# Substitutions in a minibinder against the ferredoxin domain of Stc4

The starting design was a helical minibinder of 92 residues, modelled against the 2Fe-2S ferredoxin-type domain of Stc4, the reductase subunit of stachydrine N-demethylase from Rhizobium meliloti.

Target sequence: AEIAFALSGVTTRCSETDTILAAAKAAGLVIPSGCSMGICGTCKVRKTEGQVHMVHNGGITDEDVEDGYILACCSKPLRRVSVEA

Starting design: DHEMTRLIRRFARLARRHGLAKATRSMVKAMRNIHRLLEEQADMSKEMYYLMIRNLEDRFRKLRRKHPRAAQRMERTFLRIRDLLLRMVEQQ

Binder helices 2 and 3 lay across the target's loops. Binder I34, L37, M48, L51 and M52 covered a largely nonpolar patch formed by target G34, C35, M37, I39 and C40, while binder N55 hydrogen-bonded to its backbone. Binder S26, K29, A30, N33 and R59 met the glycine-rich target loop from H56 to T61. Binder K22, R25 and K66 formed salt bridges with target E66, D62 and E63, respectively.

All structures and binding outcomes described here were computed, not measured.

## 1. M48E+K62R

With M48E+K62R in place, the binder was predicted to bind better than the starting design. In helix 3, E48 kept methionine's contact with target C35 but not with G34. Binder K62 had only grazed target E63 and D64, whereas arginine formed a salt bridge with D64 and a hydrogen bond to T61, despite lying near the target's positive K44. Binder M44 also gained contact with target C35, and binder N55 with the target's G59 backbone. Arginine's reach may have helped, but neither substitution was tested alone. This mutant became the running best.

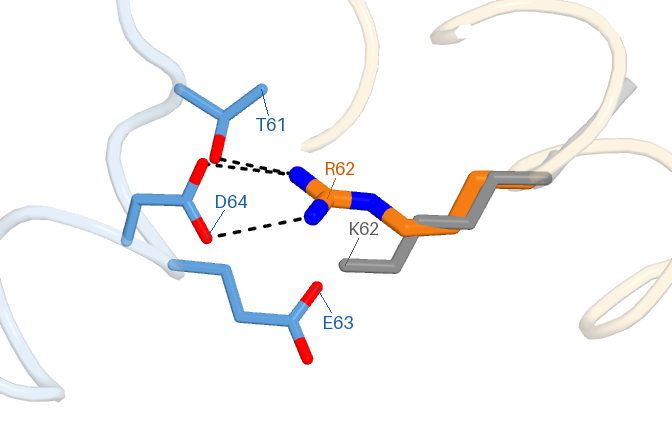
K62R beside target T61, E63 and D64, with the old side chain gray, the new one orange and target residues blue. In every panel, a dashed line is a polar contact in that particular model; the description keeps to bonds found in a majority of the models.

## 2. S26Y+L51Y

In the S26Y+L51Y mutant, the binder's modelled hold was far weaker, and no reliable pose emerged. Binder S26 had rested against target G58, while binder L51 skimmed target G34, C40 and T42. One or both aromatic rings may have been too bulky. Neither was kept.

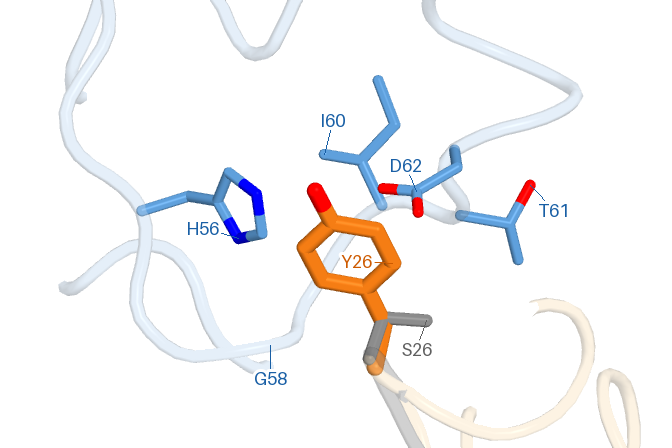
S26Y laid onto the earlier design's pose, with target H56, G58, I60, T61 and D62.

## 3. N33K

N33K gave essentially no change in predicted affinity. In helix 2, lysine gave up asparagine's hydrogen bond to the target's N57 backbone but lay against both I39 and N57. Packing by its long side chain perhaps offset the lost bond. The running best retained N33.

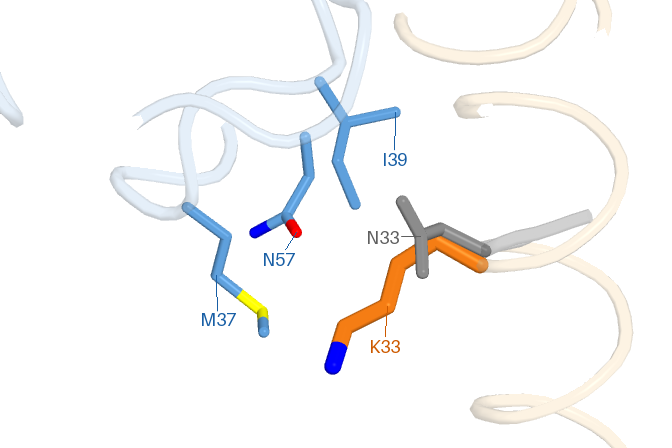
N33K with target M37, I39 and N57.

## 4. K22V

With K22V in place, the binder was expected to bind worse. In the running best, this helix 2 lysine only brushed target D62 and E66, and valine brushed D62 alone. Because charges attract without close contact, the loss plausibly reflected removal of a positive charge near these acids. K22 stayed.

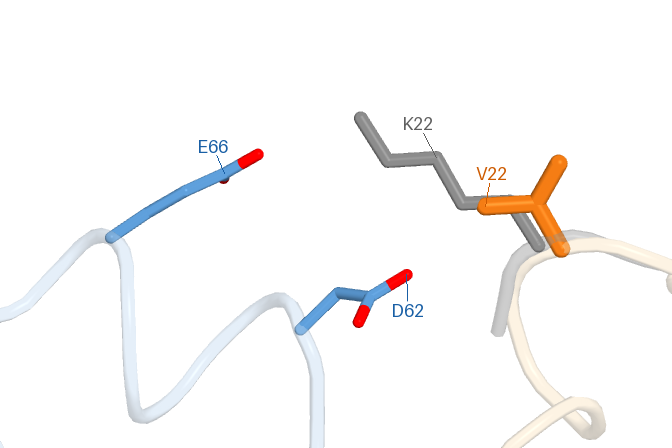
K22V with target D62 and E66.

## 5. E48D+M52L

The computed hold of E48D+M52L was far weaker, and its placement was uncertain. Binder E48 had touched target C35, and binder M52 had spanned target C35, I39 and C40. The shorter aspartate or the branched leucine may have fitted this patch poorly. The pair was dropped.

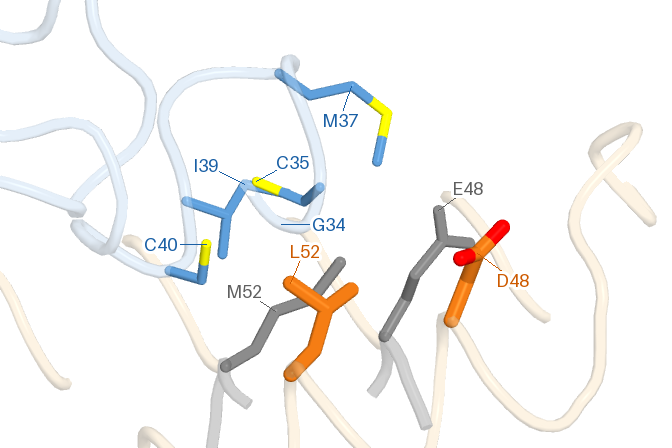
M52L and E48D with target G34, C35, M37, I39 and C40.

## 6. N55L+R62H

N55L+R62H brought a large loss in predicted affinity, with no dependable pose. Binder N55 had hydrogen-bonded to the backbone of target I39, C40 and G59, which a leucine side chain cannot do. Histidine, shorter than arginine and mostly neutral, was also unlikely to preserve the salt bridge to target D64. Either could have been responsible, and neither was retained.

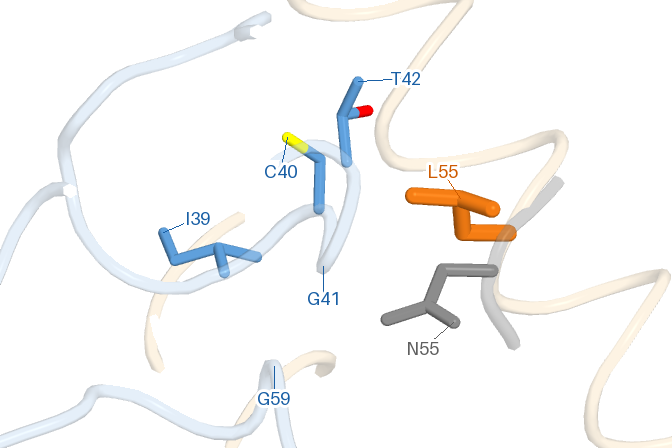
N55L with target I39, C40, G41, T42 and G59.

## 7. S26N+K66Y

With S26N+K66Y in place, predicted binding was about the same. Binder N26 kept serine's contact with target G58, reached H56, and hydrogen-bonded to D62 and the I60 backbone. In helix 3, Y66 lost lysine's salt bridge to target E63. A gain and a loss may have cancelled, or both may have mattered little. The running best stood.

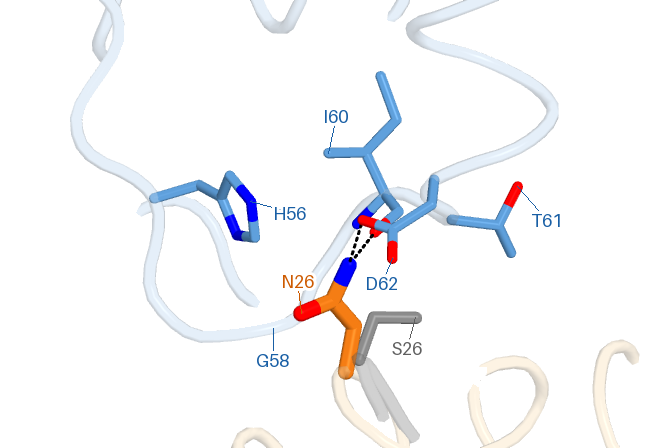
S26N with target H56, G58, I60, T61 and D62.

## 8. N55T+R59Y

In the N55T+R59Y mutant, the modelled hold was weaker. Binder T55 still bonded to the target backbone at C40, but no longer at I39 or G59. Binder Y59 kept arginine's bond to the target's G58 backbone and added bonds at G59 and I60. The shorter threonine may have cost more than tyrosine supplied, although their effects were not separated. Both were discarded.

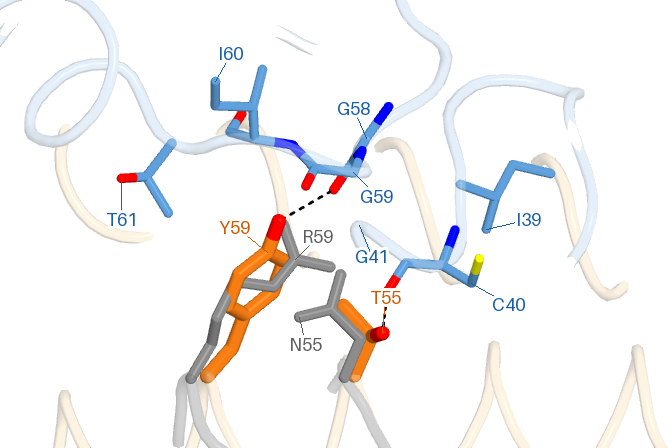
R59Y and N55T with target I39, C40, G41 and G58 through T61.

## 9. M44F

M44F left computed affinity about unchanged. From a binder loop, phenylalanine touched target C35 and M37 as methionine had, while binder E48 lost contact with target C35. Either hydrophobic side chain apparently served, and M44 remained.

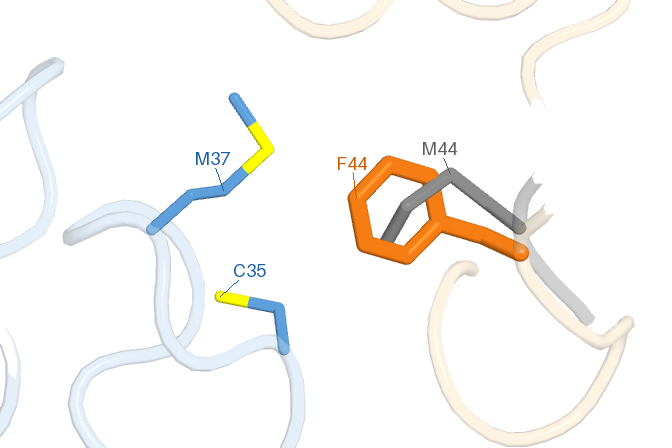
M44F with target C35 and M37.

## 10. Q72R

With Q72R in place, the binder was predicted to bind about as well as the running best. Neither side chain at this helix 4 position made lasting contact with the target, which probably explained the result. The substitution was not carried forward.

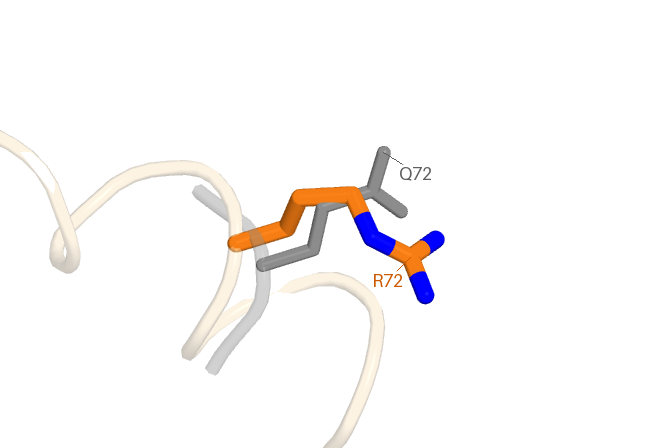
Q72R, with no target residue close enough to be drawn.

## 11. K29E

The modelled hold of K29E was essentially unchanged. In helix 2, glutamate lost lysine's hydrogen bond to the target's H56 backbone but still lay along N57 and G58. Neither that bond nor the positive charge seemed essential here. The running best kept K29.

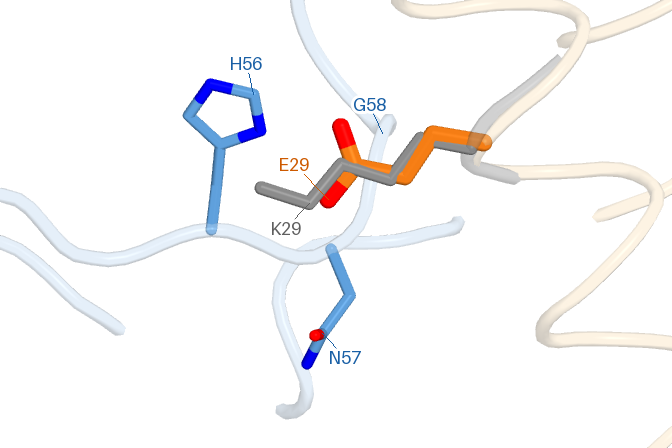
K29E with target H56, N57 and G58.

## 12. R25E+K66Y

R25E+K66Y produced a loss in predicted affinity. Binder E25 put a negative charge beside target D62, where arginine had formed a salt bridge, and binder Y66 again gave up the bridge to target E63. Since K66Y had been tolerated alongside S26N, the charge reversal was the likelier cause, though N26 might have masked a cost in that mutant. Neither substitution was kept.

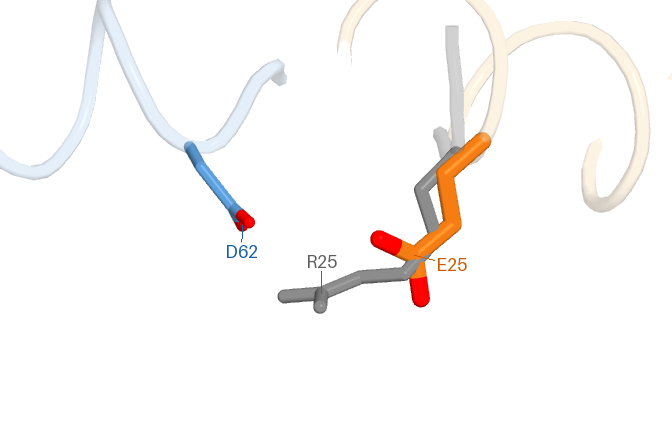
R25E with target D62.

## 13. R59Q

With R59Q in place, the binder was predicted to bind far better. Like arginine, this helix 3 glutamine bonded to the target's G58 backbone and rested against T61. Elsewhere, binder K22 settled against target D62, binder K29 traded its bond to target H56 for packing, and binder E48 lost contact with target C35. These small shifts did not explain so large a gain, though a compact, neutral amide may have suited the loop better. This mutant became the running best.

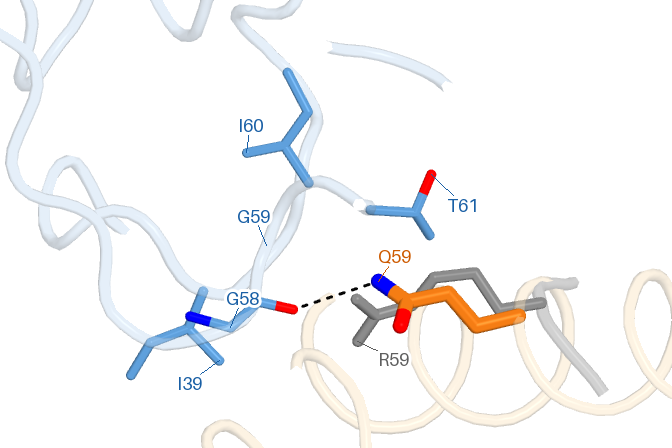
R59Q with target I39, G58, G59, I60 and T61.

## 14. K22D+S26M

In the K22D+S26M mutant, the computed hold was weaker. Binder D22 lost the salt bridge to target E66 and scarcely reached D62. Binder M26 extended serine's contact with target G58 to H56, I60 and T61. The result agreed with K22V in suggesting a need for lysine's charge, although methionine could also have contributed. The running best stood.

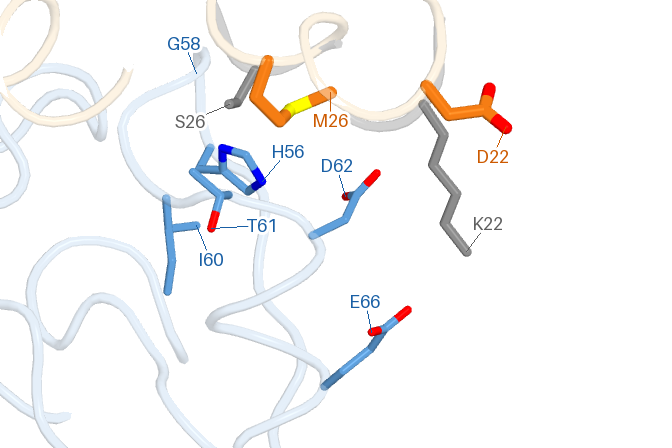
S26M and K22D with target H56, G58, I60, T61, D62 and E66.

## 15. N33D+N55L

N33D+N55L caused a large drop in predicted affinity and could not be placed reliably. Binder N33 had bonded to the target backbone at N57, and binder N55 at I39 and G59. Neither new side chain could donate a hydrogen bond, a plausible handicap against exposed backbone. Both asparagines stayed.

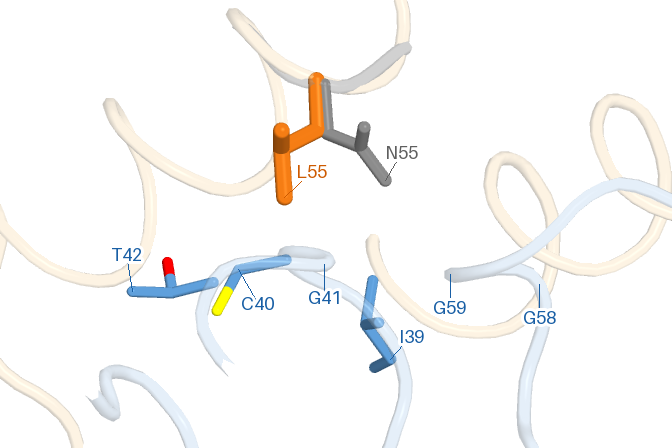
N55L laid onto the earlier design's pose, with target I39 through T42, G58 and G59.

## 16. A30I+N55I

With A30I+N55I in place, the binder was expected to bind far worse, and its pose was unresolved. Binder A30 had sat against target G58, where isoleucine may have lacked room, while N55I removed the amide that bonded to the target backbone. The effects could not be separated, and the pair was dropped.

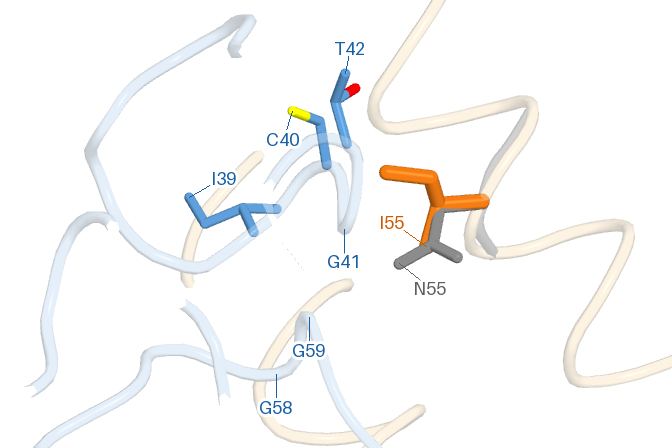
N55I laid onto the earlier design's pose, with target I39 through T42, G58 and G59.

## 17. L51Q+M52I

The modelled hold of L51Q+M52I was far weaker. Binder Q51, like leucine, made only glancing contacts. Binder I52 still touched target I39 and C40 but no longer reached C35, and binder I34 lost contact with target I39. As with M52L, a branched residue may have covered the patch less well than flexible methionine, though the polar glutamine could have shared the blame. Neither was retained.

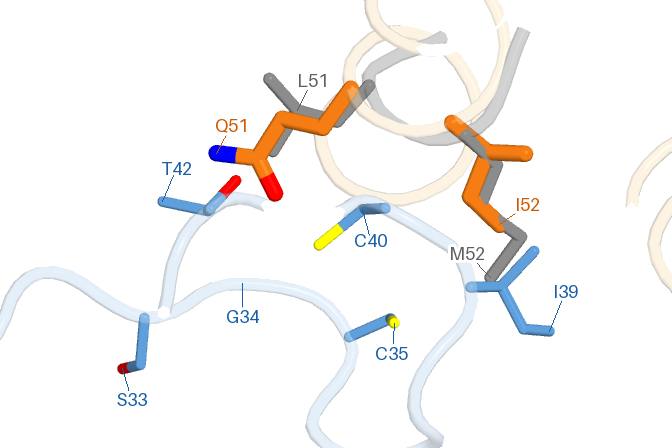
M52I and L51Q with target S33, G34, C35, I39, C40 and T42.

## 18. S26H+A30H

S26H+A30H gave a large loss in computed affinity, without a trustworthy pose. Both original helix 2 residues had lain against target G58. Glycine lets a helix approach closely, so the imidazole rings may have crowded the loop. The running best was unchanged.

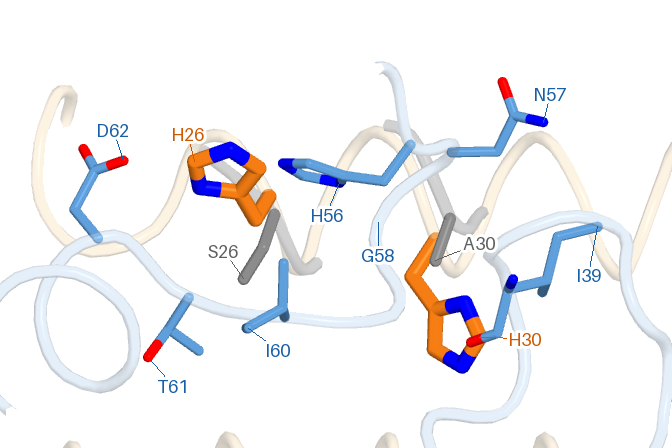
S26H and A30H with target I39, H56, N57, G58, I60, T61 and D62.

## 19. D1S+E47R

With D1S+E47R in place, the binder was predicted to bind better. Neither position, at the N terminus or in helix 3, steadily touched the target before or after. However, binder E48 and L51 regained packing against target C35 and C40, respectively, and binder K29 recovered its bond to the target's H56 backbone in place of packing. The cause was unclear, although a more positive binder may have suited the acidic site. Both substitutions joined the running best.

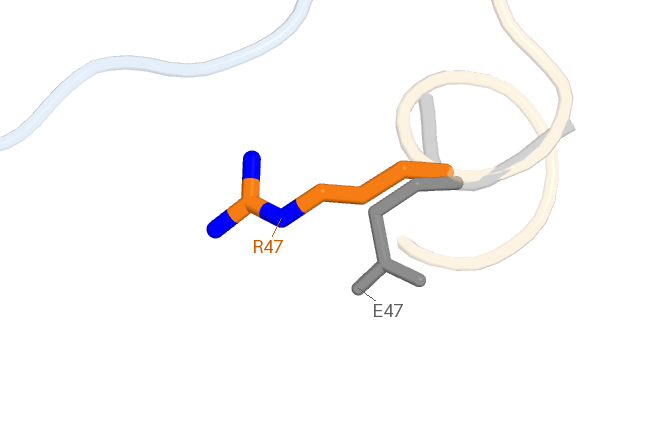
E47R, with no target residue close enough to be drawn.

## The final design and the target's preferences

The best design overall was mutant 19, which carried D1S+E47R+M48E+R59Q+K62R. It was predicted to bind far better than the starting design, with a confidently modelled interface.

Final sequence: SHEMTRLIRRFARLARRHGLAKATRSMVKAMRNIHRLLEEQADMSKREYYLMIRNLEDQFRRLRRKHPRAAQRMERTFLRIRDLLLRMVEQQ

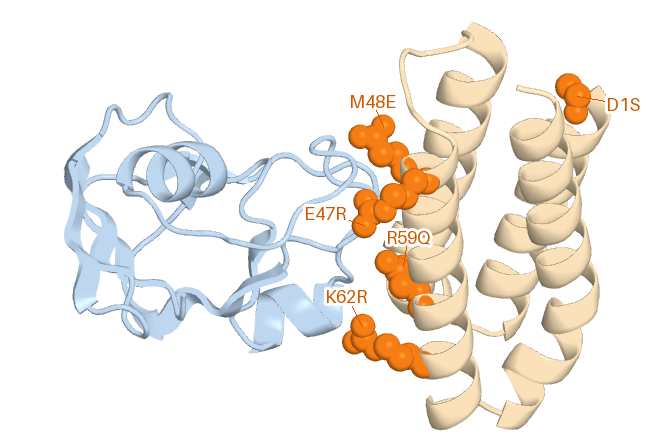
The final complex, with the target pale blue, the binder pale orange and side chains that differ from the start as orange spheres.

The predictions favored a binder that covered target C35, M37, I39 and C40 with hydrophobic side chains, with binder M52 supported by I34, L37, M44 and L51. Against the target's loop backbone, they favored amides at binder positions 55 and 59. R59Q was the only gain traced to a single substitution, while every mutant replacing N55 or M52 fared worse, though always with a second change present.

Opposite target G58, the predictions favored a small residue at binder position 30 and serine or asparagine at 26. Along the target's acidic helix, they favored positive side chains at binder position 22 and probably 25 and 62, with less evidence for 66. Binder positions 29, 33, 44 and 72 tolerated the substitutions tried. The changes to avoid, on this computed evidence, were bulky groups facing the target's glycine-rich loop, nonpolar replacements for binder N55, branched replacements for binder M52, and negative charges beside target D62 and E66.